# Substitutions in a minibinder against methylated-DNA--protein-cysteine methyltransferase

The target is methylated-DNA--protein-cysteine methyltransferase from Saprolegniaceae.

Target sequence: MRAKGAALKKAIAGNKVVWRGKPVTEHDIKVYKLISLIPAGKVATYGTVAKAIHSGPRGVGQALRRNPFAPEVPCHRVVSASRDLHGFRGSTDPSCNDLKDKRTLLADEGVQFTNDKIDAACMYEFTDADVEALGSTD

Starting binder sequence: SPLTDKELYAILISMTAEELRDLSDDLTTEEERDGFVELVSSLVYKSGEKEASIKQLKLIIKEFPDYAEEFEEKIYYLNQ

Every structure and binding outcome here comes from computation rather than experiment.

## Step 1: D34M+E70D

Of the starting design and the D34M+E70D variant, neither is predicted to be the better binder. Methionine trades a salt bridge with target R66 for packing against R58, G59 and Q62. The shorter D70 keeps a hydrogen bond to the target backbone at G59 but loses the one at G56. Gains and losses may cancel, and the start remains the working design.

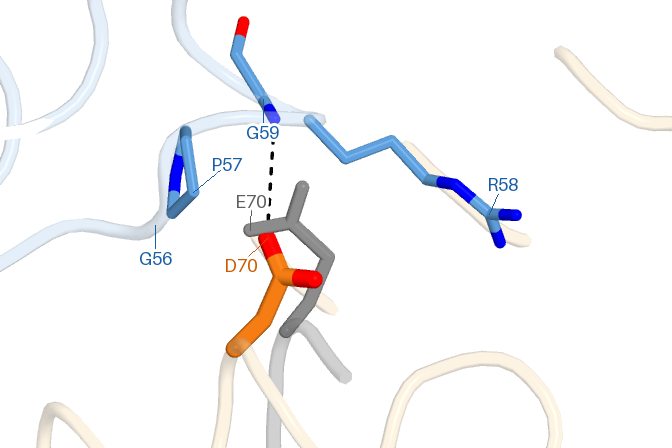
E70D beside target G56, P57, R58 and G59, with the old side chain gray, the new one orange and target residues blue. Throughout, dashed lines are the polar contacts of just the one model drawn; a bond that most other predictions lack is treated as absent in the text.

## Step 2: E19F+E70L

In the presence of E19F+E70L, predicted binding is greatly diminished. Binder E19 normally forms a salt bridge with target K4, and E70 hydrogen-bonds to the target backbone. Hydrophobic side chains can do neither, which may explain the drop, but the variant cannot be placed reliably, so its contacts are unknown.

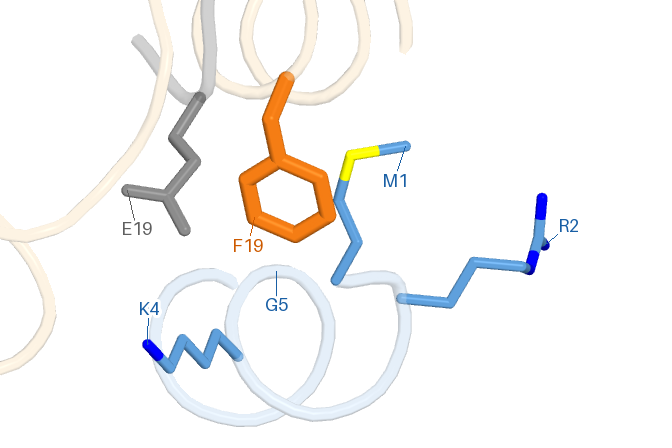
E19F with target M1, R2, K4 and G5.

## Step 3: S14L

When S14L enters the working design, modelled binding is essentially unchanged. Serine hydrogen-bonds to target K4, whereas leucine only grazes it, suggesting that this bonding is dispensable. S14 stays.

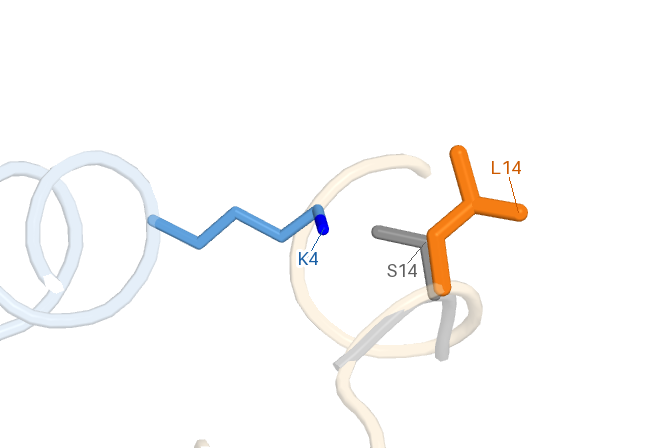
S14L beside target K4.

## Step 4: S14G+Y77T

The S14G+Y77T variant shows about the same predicted binding. Glycine retains a backbone hydrogen bond with target K4, and threonine gives up only a faint contact with target K51. Little changes, and neither substitution is kept.

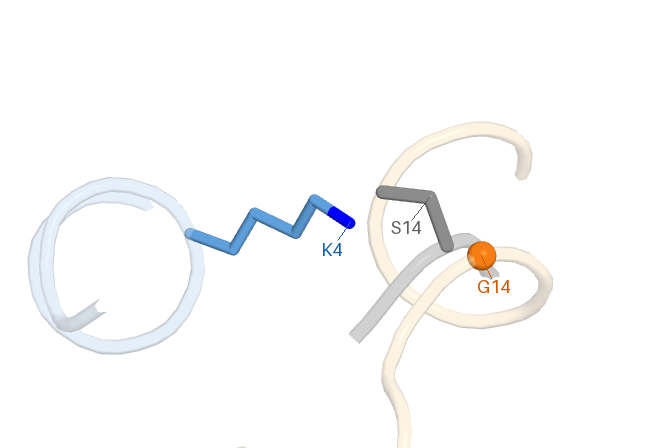
S14G beside target K4.

## Step 5: E73M

The binder bearing E73M is predicted to engage the target more tightly, and becomes the working design. Both side chains merely brush the target loop around S55, and binder K74 loses its hydrogen bond to the backbone of target H54. These contacts do not explain the gain.

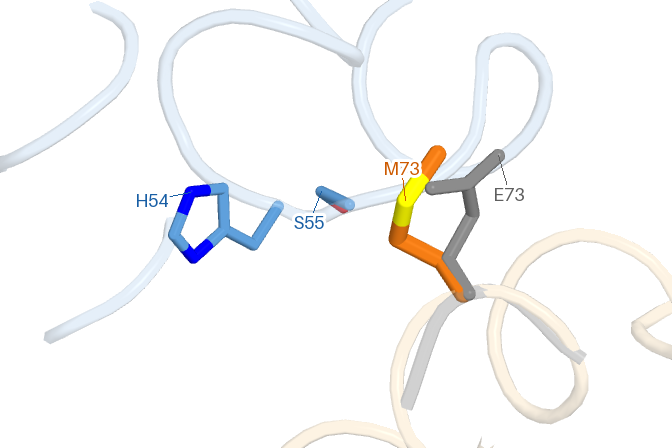
E73M near target H54 and S55, with the old binder laid onto the new pose.

## Step 6: D34F+S41Q

Between the working design and the D34F+S41Q variant, the better predicted binder is the variant. On binder helix 3, F34 gives up the salt bridge with target R66 and packs against H27, G59, Q62 and R66, while Q41 adds a hydrogen bond to target S55. A broad ring can lie against glycine and the flat groups of polar side chains, and glutamine reaches farther than serine. Either could help, and both are carried forward.

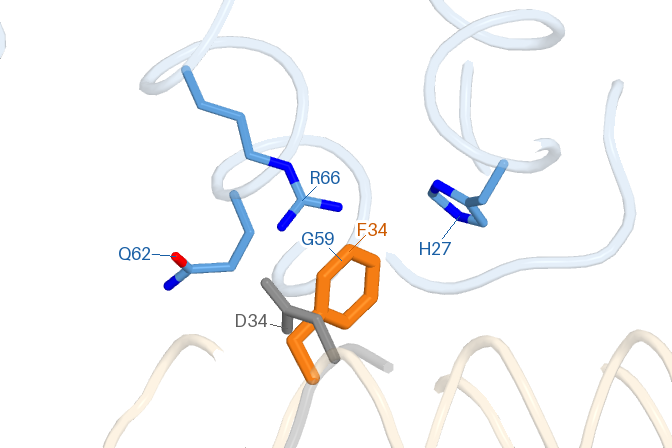
D34F among target H27, G59, Q62 and R66.

## Step 7: E38L+E70K

With E38L+E70K present, computed binding falls sharply. Leucine forfeits E38's hydrogen bond to target T25 and salt bridge with R66. Lysine loses E70's bonds to the target backbone and, in a shifted pose, lies near the like-charged target K30. Removing two acids from this arginine-rich site is probably costly, though their shares cannot be separated.

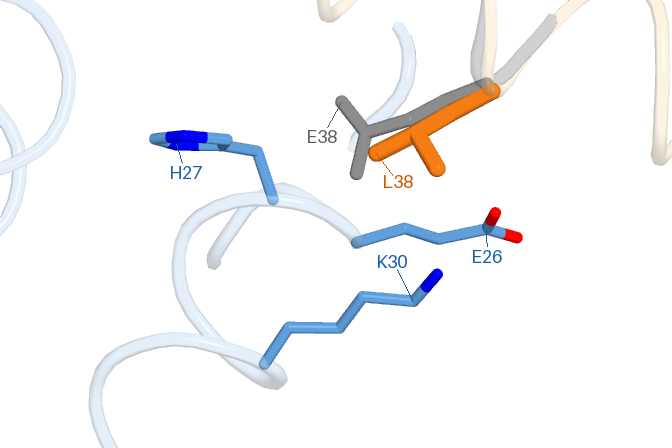
E38L near target E26, H27 and K30, with the old binder laid onto the new pose.

## Step 8: F34A+Y67I

The F34A+Y67I variant shows far poorer predicted binding. Of the ring's target partners, alanine reaches only Q62. In a binder loop, I67 still rests against target R58 but lacks tyrosine's hydrogen bond to it. Both losses may contribute, so F34 and Y67 stay.

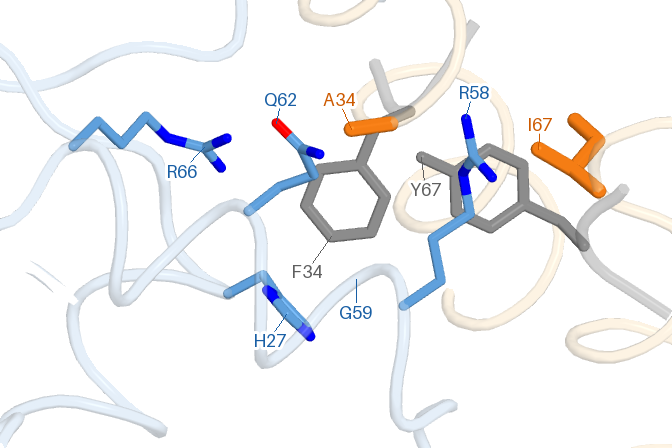
F34A+Y67I with target H27, R58, G59, Q62 and R66.

## Step 9: I11Y+D66G

The binder bearing I11Y+D66G is expected to hold the target about as tightly as the working design does. Y11 keeps contact with target K4 and exchanges target L8 for A7, while G66 makes a backbone hydrogen bond with target R58. Binder F34 gains target R58 but loses H27 and R66. The exchanges seem to balance, and the pair is set aside.

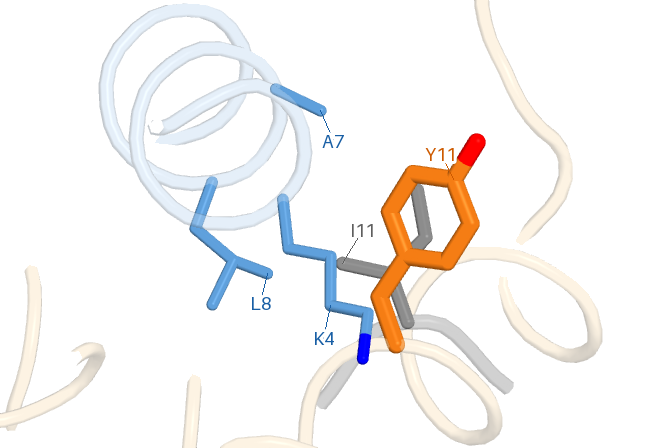
I11Y with target K4, A7 and L8.

## Step 10: D66E+Y77L

Of the working design and the D66E+Y77L variant, the predictions favor the variant, which takes over. E66, one carbon longer than aspartate, settles against target R58, which D66 hardly reaches. L77 meets target H54 just as tyrosine does. Elsewhere, binder Y45 and K74 gain contacts with target D138, while binder Y67 loses its hydrogen bond to target R58.

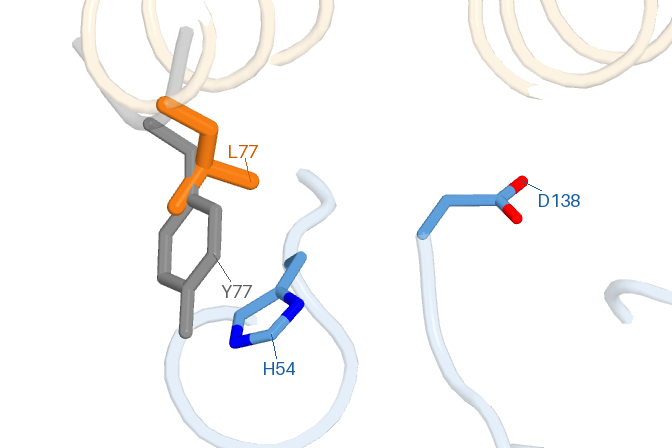
Y77L with target H54 and D138.

## Step 11: E70H

In the presence of E70H, modelled binding is diminished. Histidine still hydrogen-bonds to the target backbone, but binder F34 and E38 lose interactions with target R66, and binder Q41 loses its bond to target S55. A carboxylate may suit this loop's backbone amides better, consistent with aspartate being tolerated in step 1.

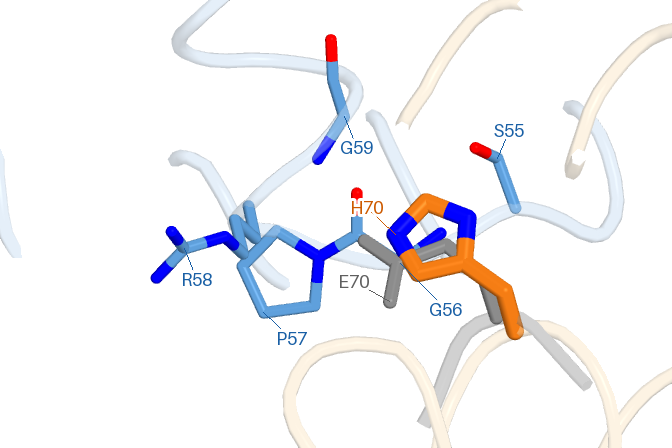
E70H along the target stretch from S55 to G59.

## Step 12: F34Y+K74I

When F34Y+K74I is introduced, predicted binding weakens. Y34 gains a hydrogen bond to target H27 but leaves R66. Isoleucine cannot reproduce K74's salt bridge and hydrogen bond with target D138, and makes no lasting contact. Either substitution could be responsible.

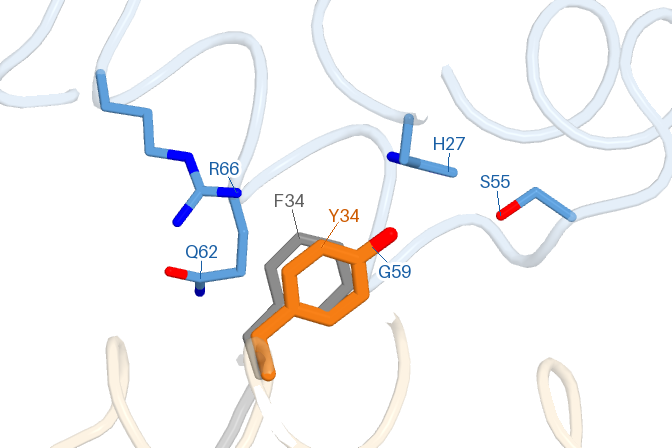
F34Y with target H27, S55, G59, Q62 and R66.

## Step 13: L3F+E66V

The L3F+E66V variant shows much poorer computed binding. F3 makes fuller contact with target A7, and V66 still meets target R58, so local packing does not explain the drop. Binder E30 loses its bonds to target R58 and Q62, and binder E32 its salt bridge with target K9. Removing negative charge near R58 might matter, but glycine at binder position 66 is tolerated in step 9, so charge alone is an unlikely explanation.

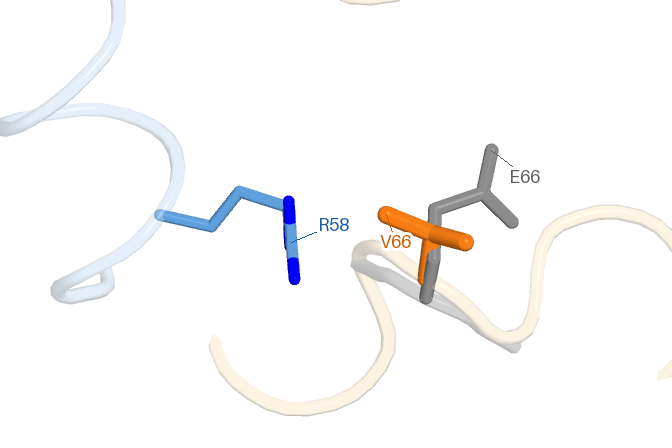
E66V beside target R58.

## Step 14: L77Y

The binder bearing L77Y is predicted to engage the target about as tightly as the working design, which keeps L77. Both side chains lie against target H54. Because this reversal leaves D66E in place at no evident cost, the gain in step 10 probably comes from D66E.

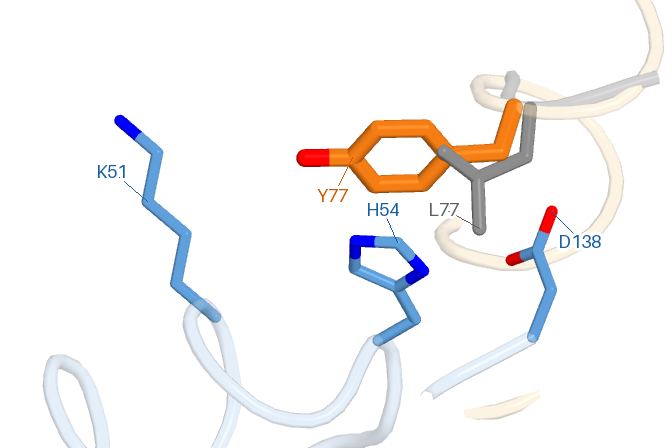
L77Y with target K51, H54 and D138.

## Step 15: F34Y

Between the working design and the F34Y variant, the better predicted binder is the working design. Tyrosine adds hydrogen bonds to target H27 and the G59 backbone, yet binder F36 and L39 lose contact with target I12. Accommodating the hydroxyl may disturb hydrophobic packing farther along helix 3, so extra hydrogen bonds need not pay off. F34Y could also account for the loss in step 12.

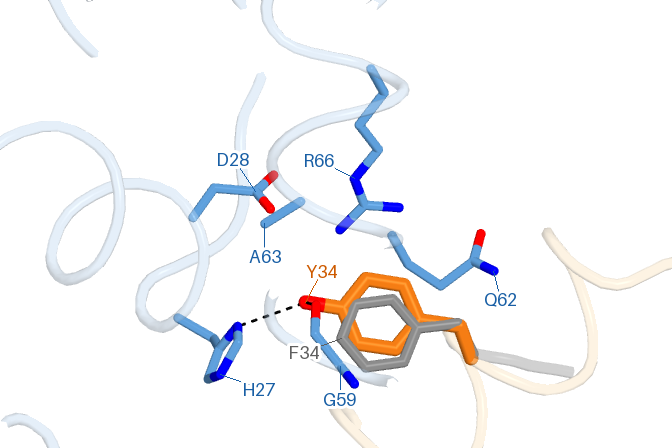
F34Y among target H27, D28, G59, Q62, A63 and R66.

## Step 16: E30W

With E30W present, predicted binding is enhanced, and the substitution is kept. Glutamate's salt bridge with target R58 and hydrogen bond to Q62 give way to tryptophan packing against Q62, R65 and R66. Binder Y67 also gains a hydrogen bond to target Q62. The large, electron-rich ring plausibly suits the arginines' long chains and positive ends.

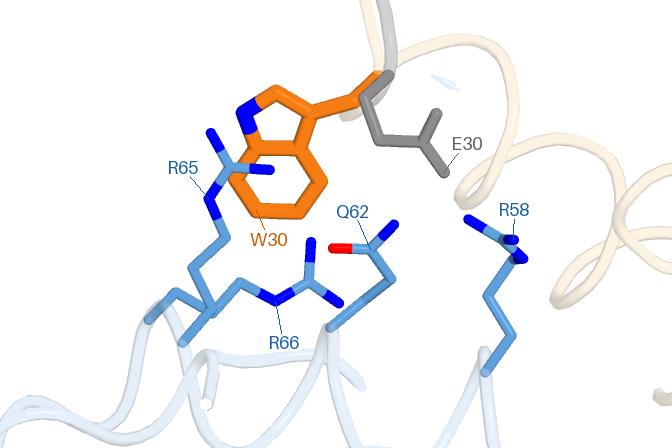
E30W with target R58, Q62, R65 and R66.

## The final design

The best design overall carries E30W+D34F+S41Q+D66E+E73M+Y77L. It is predicted to bind far better than the start, with a confidently modelled interface.

Final binder sequence: SPLTDKELYAILISMTAEELRDLSDDLTTWEERFGFVELVQSLVYKSGEKEASIKQLKLIIKEFPEYAEEFEMKIYLLNQ

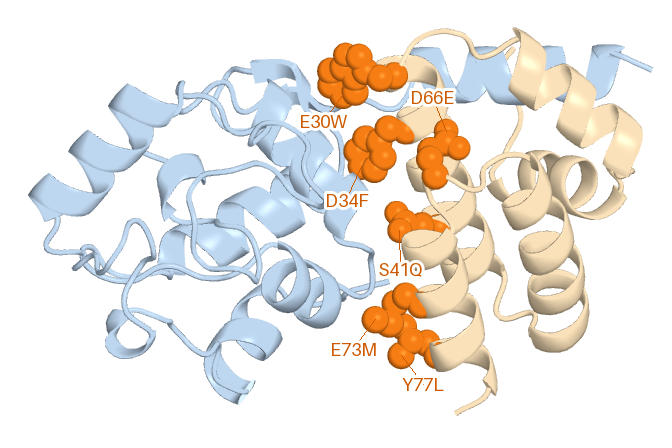
The whole final complex, with the target pale blue, the binder pale orange and side chains that differ from the start as orange spheres.

## What this target wants from a binder

The predictions favor aromatic side chains against the target helix bearing Q62, R65 and R66: tryptophan at binder position 30 and phenylalanine at 34. Nearby they favor glutamates, with binder E38 facing target T25 and R66, E66 against target R58, and E70 bonding to the target backbone around G59, although the evidence for E38 comes only from a paired substitution. Binder M73 is favored for unclear reasons, and Q41 is supported only together with F34.

In the model, binder L8, I11, L27, F36 and L39 also cover the hydrophobic patch around target L8, A11 and I12, though most of these positions go untested. Binder positions 14 and 77 appear tolerant.

The predictions argue against tyrosine at binder position 34 and histidine at 70, each unfavorable alone. The largest predicted losses come from pairs, so the combinations to avoid are E19F+E70L, E38L+E70K, F34A+Y67I and L3F+E66V, each of which removes an acid or an aromatic ring from the interface.